Substitutions on a three-helix face against a phage connector protein

How does a small protein hold a surface that is greasy in one place, polar in the next, and in between offers little but bare backbone? That is the chemical problem posed by this site on a phage gp6-like head-tail connector protein from Ligilactobacillus, a member of a family that helps join the viral head to its tail. The sequence shown may be one domain of the protein. The binder is a minibinder of 90 residues.

Target sequence: MEKDDFINSMLTYLHLDDDPETMQELTAIVDGSIATIINGINQSLTYDDLKADNQFIMALRTLVTQTYYDRELANGYSFGFLSYVAPLQAKYSEVGNDDETDS

Starting binder sequence: QNFANISFKEFIEIIEKNGLFDKALEFYDLNKKIDTSDDDEREKYISQAKELLEIIIKKFKENGVDIPDDPSLQMKFQAYMVQYIELILQ

Co-folded model of the target and the binder:
């Protein structure tokens, strides 16, 4: 799913209007959530590397939803989110990145 | 060491070396309860999960591994715990 299509899908999922303030806030949350997930599974990856993986899209939707309703993540990361991320860590830690050096 | 450089295999080695399986399982169970709870009990489970996480992180620090207060590394660490428990329970 292209990033712009994902952001638009989140408007529908969260029942939000597309006014400029809402779009700016949602885009910032999406950008931050992408960075959090990617850097936690394999920091050499990009959104384009993961955009076709439904497991990644579900993890991203879950984190964006949680962050939207709990901006400081005061409740911690949800189990649903962590359950989507755990398989991603297993899947992408081996693909082309076995060379990450433990120093 | 920074946790950014810790593989899942190294994470498991530290968990098992320090007898942290029961604590990791408790963290996993608390997170499941948080997701499925509504009302006052959810706050109690959140508090318990946070306290338990701090204990586990402190043990990792005692073993020379820092988990900084960085969202990606905190998320990576917690997702590794879920991955570990799900591997054992399958």

On the target, I37, F79, F81, L82, V85 and A86 supply nonpolar surface, while N39, N75 and Q89 are polar. G40, G76 and G80 have no side chain to grip, so their neighbourhood is largely backbone. The binder faces this site with its helices 2, 3 and 4. Every structure and every outcome below is computed; nobody has measured binding here.

Problem: Position 46 of the binder lies in helix 3. What happens when a nonpolar side chain there becomes a negatively charged one, I46E?

Solution: Predicted binding is weaker, and the parent sequence stays as it was. In the parent, I46 rests against target N75; in the candidate, E46 has almost no contact with it. The likely reason is the loss of that contact, which nothing new replaces.

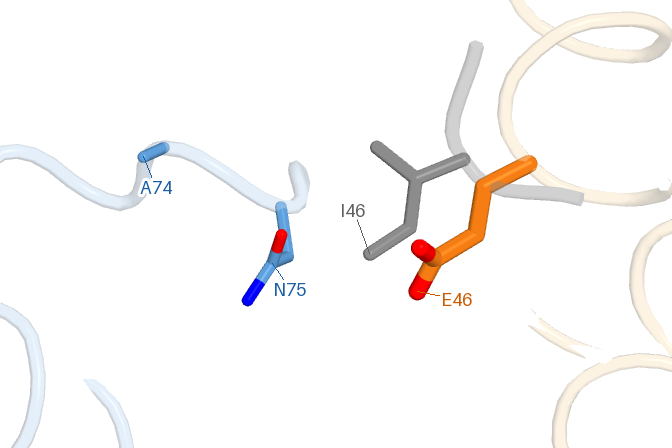
Close-up of I46E, with the old side chain in gray, the new one in orange and target residues A74 and N75 in blue. Only one of the repeated predictions is pictured each time, with dashes for its possible hydrogen bonds; the text goes by what most predictions agree on, which may be fewer bonds.

Problem: Position 71 is in helix 4 of the binder. Does it matter whether the residue is proline or alanine, as in P71A?

Solution: Predicted binding is unchanged, so the parent sequence is kept. P71 makes a hydrogen bond from its backbone to target Y77, and A71 makes the same one. Since the side chain is not what forms this bond, it is unsurprising that trimming it costs little.

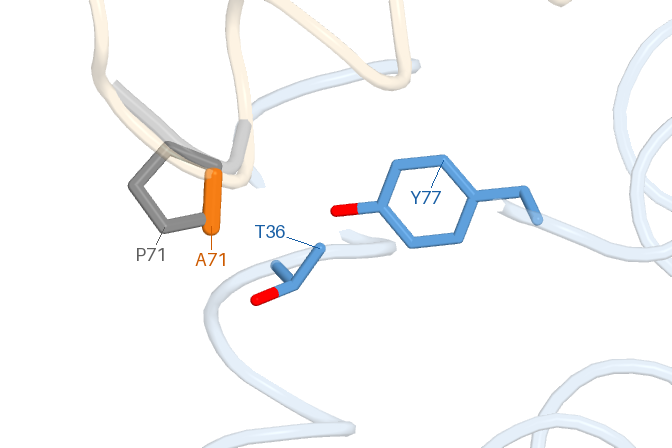
Close-up of P71A, with target residues T36 and Y77.

Problem: Further along helix 4, position 75 carries a long, flexible methionine. How does the branched side chain of leucine compare, in M75L?

Solution: The modelled interface improves, and M75L is carried into the parent sequence. M75 touches target T36, I37, G40, Y77, F81 and V85. L75 keeps all of these except G40. Both side chains are nonpolar and suit this largely nonpolar pocket, but the contacts alone do not explain why leucine comes out ahead.

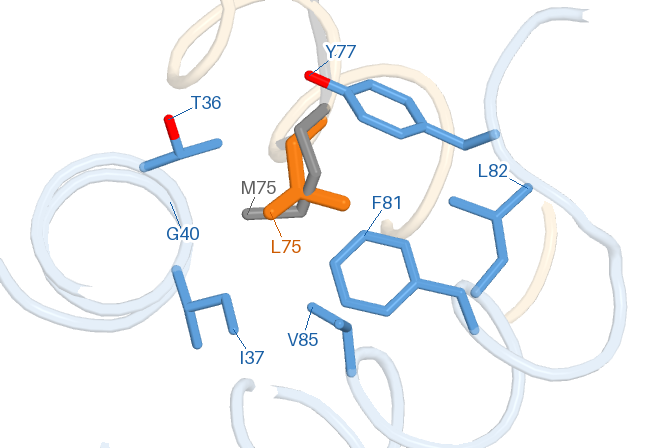
Close-up of M75L, with target residues T36, I37, G40, Y77, F81, L82 and V85.

Problem: Helix 3 has an arginine at position 42. What if one positively charged side chain stands in for another, R42K?

Solution: The candidate performs on a par with the parent sequence in silico, and the parent is retained. Neither R42 nor K42 holds a steady contact with the target. With the charge preserved and no contact at stake, a neutral result is what one might expect.

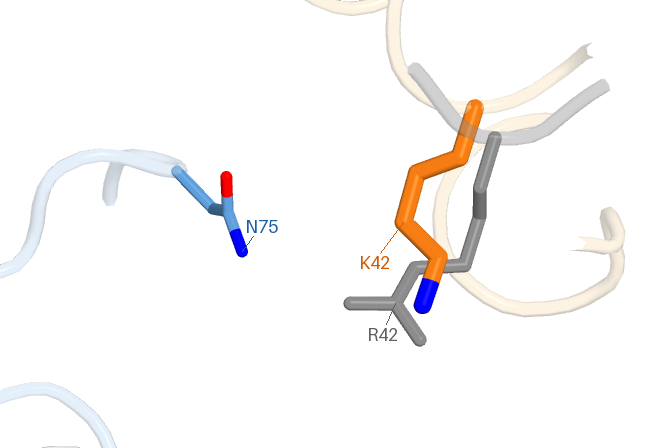
Close-up of R42K, with target residue N75.

Problem: Position 80, in helix 4, is a tyrosine. Can a smaller polar side chain without a ring serve there, as in Y80Q?

Solution: It underperforms in silico, and the substitution is not carried forward. Y80 both bonds to target Q89 through its backbone and lays its side chain against that residue. Q80 keeps the backbone bond but loses the side-chain contact, and the neighbouring binder residue Q83 loses its own hydrogen bond to Q89. The missing aromatic surface probably contributes.

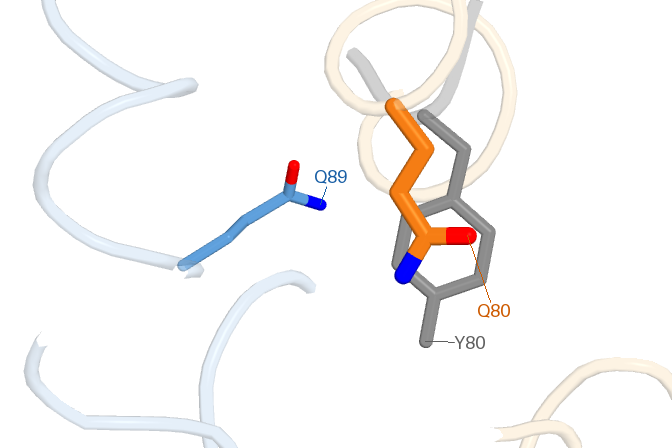
Close-up of Y80Q, with target residue Q89.

Problem: Position 35 in helix 2 carries a negative charge. What follows when that charge is removed at nearly constant size, D35N?

Solution: Predicted binding is unchanged, and D35 remains in the parent sequence. The contacts do shift: the D35 side chain hydrogen-bonds to the backbone of target F79 and G80 and touches S78 and F79, whereas N35 only touches F79. Binder V82 also loses its contact with F79. The contacts do not explain the even result, though it suggests that the lost bonds add little to the prediction.

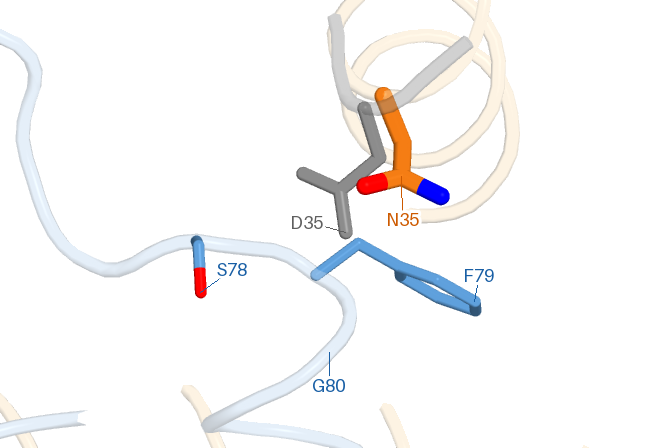
Close-up of D35N, with target residues S78, F79 and G80.

Problem: At position 76 in helix 4, lysine and arginine would both bring a positive charge. Are they interchangeable, as K76R asks?

Solution: The modelled interface deteriorates, and K76 stays. K76 lies against target G40 and bonds to Q89 through its backbone. R76 keeps both contacts and adds side-chain hydrogen bonds to the backbone of N39 and G40. Meanwhile, binder Y80 and Q83 each lose a hydrogen bond to Q89. A plausible reading is that the larger side chain gains on one side and disturbs the other.

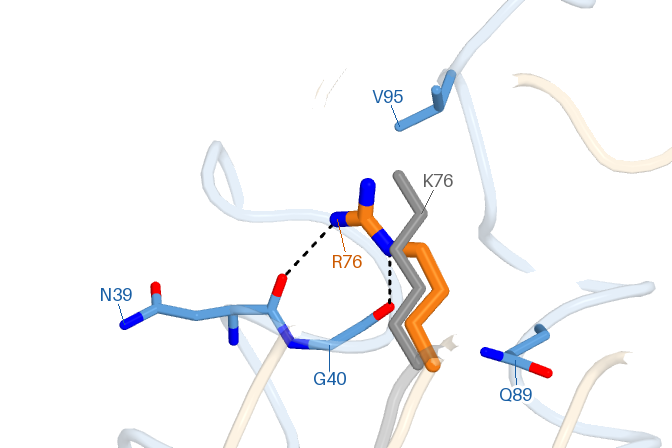
Close-up of K76R, with target residues N39, G40, Q89 and V95.

Problem: Position 72, near the start of the contacting stretch of helix 4, is a serine. Is a negative charge acceptable there, in S72D?

Solution: Predicted binding is reduced, so the parent sequence does not change. S72 and D72 both touch target T36 and N39, so the contacts give no explanation. One possibility is that a charged group is costly beside these uncharged neighbours.

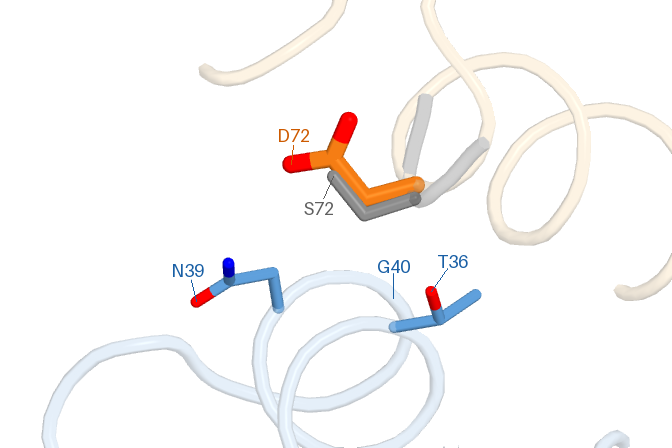
Close-up of S72D, with target residues T36, N39 and G40.

Problem: Position 79, in the middle of helix 4, holds a small alanine. What does a bulkier side chain with a hydroxyl group do there, in A79T?

Solution: Predicted binding is much weaker, and A79 is kept. A79 touches only target V85. T79 reaches L82, V85 and A86 and forms a hydrogen bond with Q89, yet binder Y80 loses its backbone bond to that same Q89. The longer list of contacts does not bring a better prediction, perhaps because the added bulk crowds a close-fitting part of the helix.

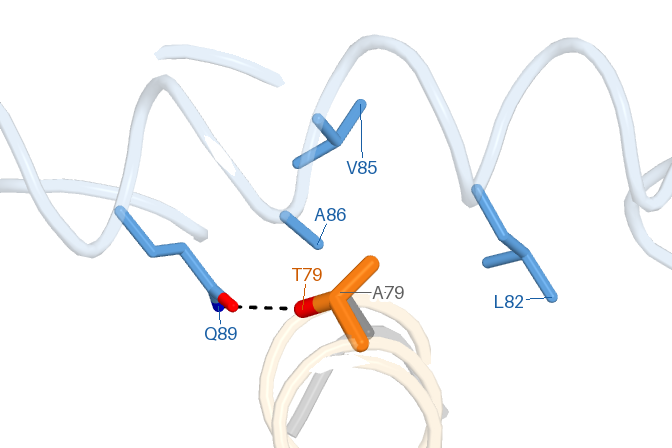
Close-up of A79T, with target residues L82, V85, A86 and Q89.

Problem: What if three positions change together: D35N in helix 2, with L75G and K76R in helix 4?

Solution: This candidate falls far below the parent sequence in silico and is set aside. D35, L75 and K76 all contact the target in the parent, but the model cannot place the candidate reliably enough to say what replaces those contacts. On their own, D35N is neutral and K76R is unfavorable. L75G would strip nonpolar surface from the pocket, which may weigh heavily, but no candidate tests it alone.

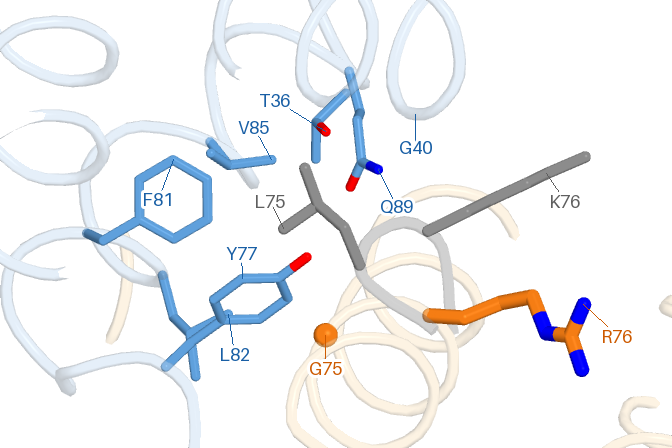
Close-up of L75G and K76R, with target residues T36, G40, Y77, F81, L82, V85 and Q89.

Problem: Returning to position 42 in helix 3, what happens if the charge and most of the side chain go, R42A?

Solution: Predicted binding is unchanged, and R42 stays in the parent sequence. Neither residue has a steady contact with the target. As with lysine at this position, there is no interaction to lose.

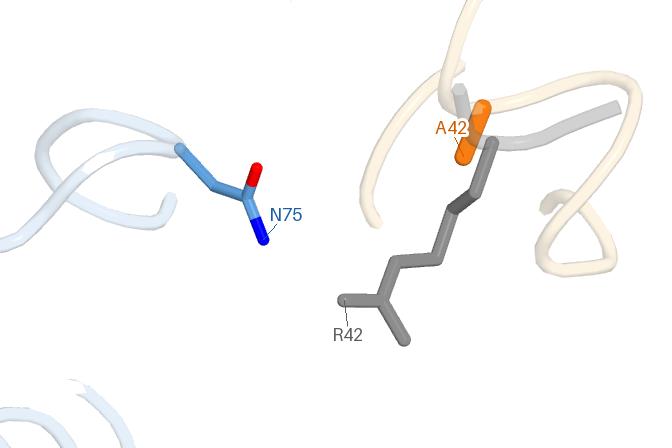
Close-up of R42A, with target residue N75.

Problem: Position 49, also in helix 3, is a short alanine. Can a long, positively charged side chain find something to hold, in A49R?

Solution: The candidate outperforms the parent sequence in silico and becomes the new parent. A49 has no steady contact with the target, while the R49 side chain hydrogen-bonds to the backbone of target N75 and Y77. Elsewhere, binder F27 now touches L82. Arginine is long and rich in hydrogen-bonding groups, which probably suits this stretch of exposed backbone.

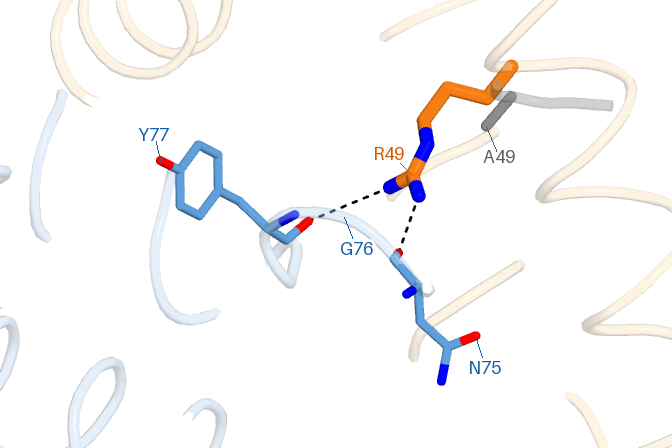
Close-up of A49R, with target residues N75, G76 and Y77.

Problem: Leucine and isoleucine have the same atoms in a different arrangement. Does position 75 in helix 4 distinguish between them, in L75I?

Solution: It does, sharply: predicted binding is far weaker, and L75 remains. L75 touches target T36, I37, Y77, F81 and V85. I75 loses I37, and binder P71 loses its backbone bond to Y77. As the two side chains are equally nonpolar in character, shape is the likelier cause.

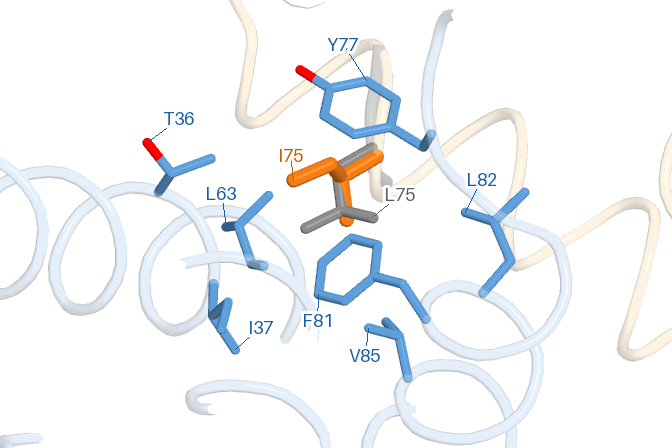
Close-up of L75I, with target residues T36, I37, L63, Y77, F81, L82 and V85.

Problem: What is the combined effect of D35Y in helix 2, R49Q in helix 3 and K76M in helix 4?

Solution: The modelled interface deteriorates badly, and none of the three is adopted. D35 bonds to the backbone of target F79 and G80 and touches F79. Y35 turns to other partners, bonding to Q66 and to the backbone of N75 and G76 while touching N75, Y77 and S78. Q49 loses both of R49's bonds, to N75 and Y77. M76 keeps K76's contacts with G40 and Q89. Binder N31 gains bonds to the backbone of Y77 and F79, while V82 loses F79. The loss of R49's bonds may contribute, but the three effects cannot be separated.

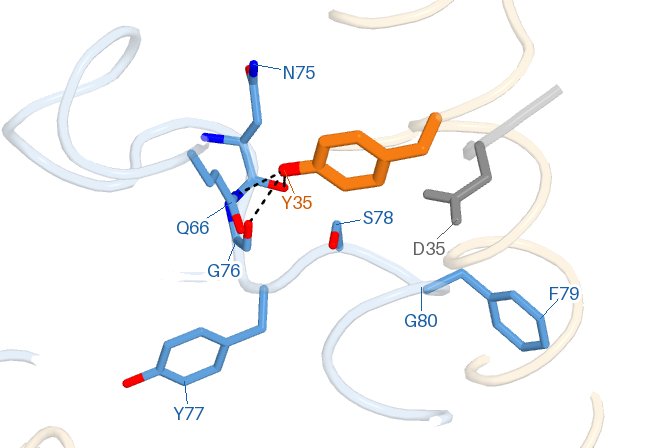
Close-up of D35Y, with target residues Q66, N75, G76, Y77, S78, F79 and G80.

Problem: Position 46 in helix 3 can also be made polar without adding charge. What does I46Q do?

Solution: Predicted binding is unchanged, so I46 stays. Like I46, Q46 rests against target N75. Together with the glutamate result, this suggests that keeping the N75 contact matters more here than being nonpolar.

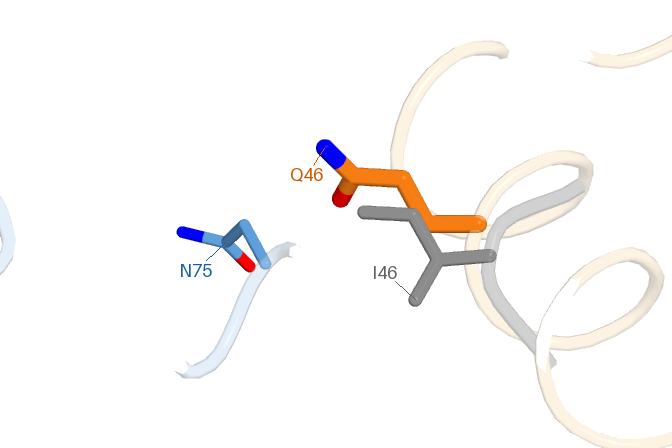
Close-up of I46Q, with target residue N75.

Problem: And if the same position receives a rigid ring, as in I46P?

Solution: Predicted binding is weaker, and the parent sequence is retained. The contact between I46 and target N75 all but disappears with P46, as it does with glutamate. Its loss is again the simplest explanation, although proline also tends to disturb a helix.

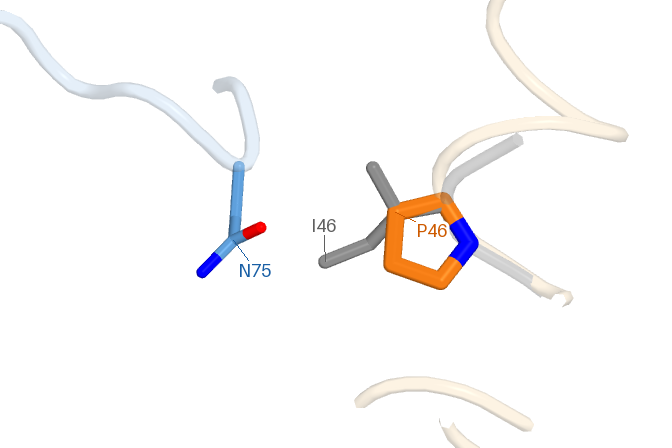
Close-up of I46P, with target residue N75.

Problem: Position 72 in helix 4 does poorly with a charge. Does a larger, nonpolar side chain do any better, in S72L?

Solution: No; this candidate underperforms by a wide margin in silico, and S72 is kept. The S72 side chain hydrogen-bonds to the backbone of target T36 and touches N39. L72 touches both residues but cannot make the bond. A bulky, greasy group probably suits this small polar niche poorly.

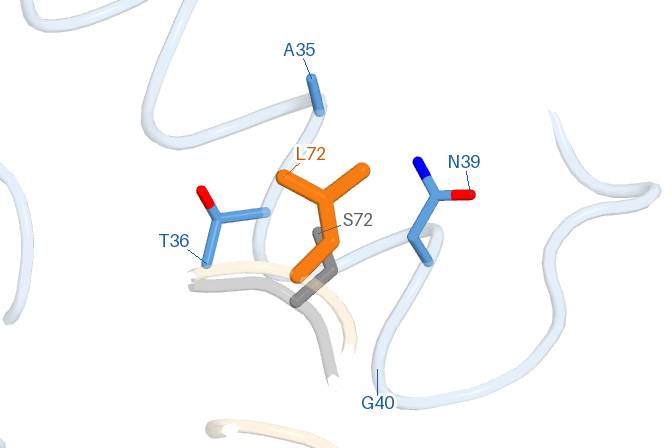
Close-up of S72L, with target residues A35, T36, N39 and G40.

Problem: What if larger nonpolar groups arrive at three places at once: R49W in helix 3, with Q78M and Q83L in helix 4?

Solution: Predicted binding is reduced, and the parent sequence stands. R49's bonds to the backbone of target N75 and Y77 give way to a contact between W49 and G76. M78 touches L82 just as Q78 does. L83 still lies against A86 and A90, but Q83's hydrogen bond to Q89 is gone, and binder F27 loses L82. Losing the arginine's bonds may hurt, though the combination does not isolate it.

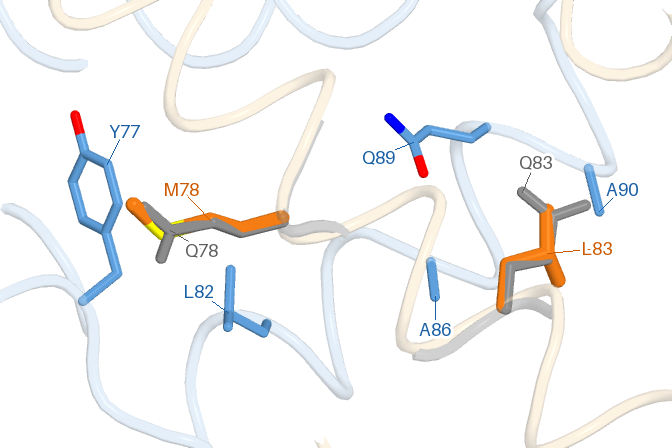
Close-up of Q83L and Q78M, with target residues Y77, L82, A86, Q89 and A90.

Problem: What happens when two negative charges in helix 2 are replaced by neutral amides, D29N and D35Q, alongside Q83L in helix 4?

Solution: The modelled interface improves, and all three substitutions enter the parent sequence. Neither D29 nor N29 has a steady contact with the target. Q35 still touches F79 but gives up D35's bonds to the backbone of F79 and G80. L83 trades Q83's hydrogen bond to Q89 for a contact with it, and keeps A86 and A90. A nonpolar side chain is a reasonable match for those two alanines, but the gain belongs to the set, not to any one member.

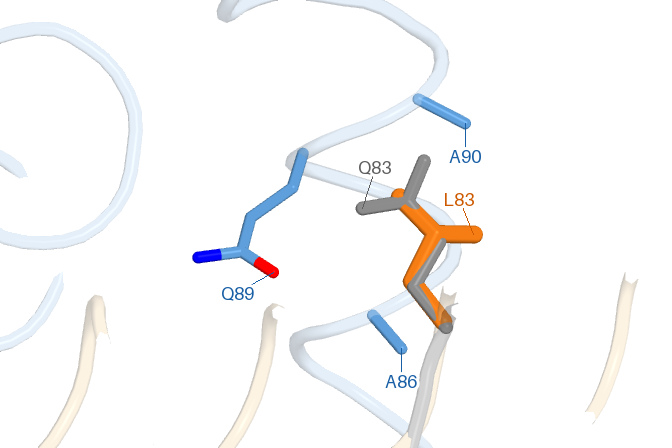
Close-up of Q83L, with target residues A86, Q89 and A90.

This last candidate is the best overall. It carries D29N, D35Q, A49R, M75L and Q83L, and its predicted binding is far stronger than that of the starting design.

Final binder sequence: QNFANISFKEFIEIIEKNGLFDKALEFYNLNKKIQTSDDDEREKYISQRKELLEIIIKKFKENGVDIPDDPSLQLKFQAYMVLYIELILQ

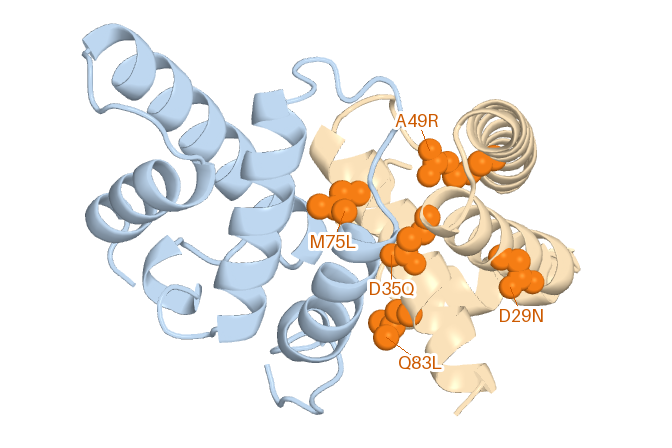
The whole final complex, with the target in pale blue, the binder in pale orange and the side chains that differ from the start as orange spheres.

What, then, does this target want from a binder? The predictions favor a helix 4 that fits closely. Position 75 is the most telling: leucine is preferred to methionine against target T36, I37, Y77, F81 and V85, and isoleucine is strongly disfavored. Position 79 is best left as a small alanine, since threonine does badly despite its extra contacts. Position 72 calls for a small, uncharged polar residue such as serine; aspartate is unfavorable there and leucine more so. Position 80 favors tyrosine over glutamine beside Q89, and position 76 favors lysine over arginine.

In helix 3, the predictions favor a long arginine at position 49 that can bond to the backbone around N75 and Y77. Both candidates that remove it do worse, though each also changes other positions. Position 46 needs a side chain that stays against N75: isoleucine and glutamine manage this, while glutamate and proline do not.

Some positions are more forgiving. Position 71 accepts alanine, because its contribution comes through the backbone, and position 42 accepts lysine or alanine because it has no steady contact. Position 35 tolerates asparagine, and glutamine there belongs to a successful set. Leucine at position 83 appears in one set that improves and one that deteriorates, so its own effect remains open, as do those of D29N and Q78M.

The broader lesson is to avoid counting contacts as if each were a gain. A79T and K76R both add hydrogen bonds and still fare worse in the predictions, so a new side chain is best judged by what it disturbs nearby as well as by what it touches.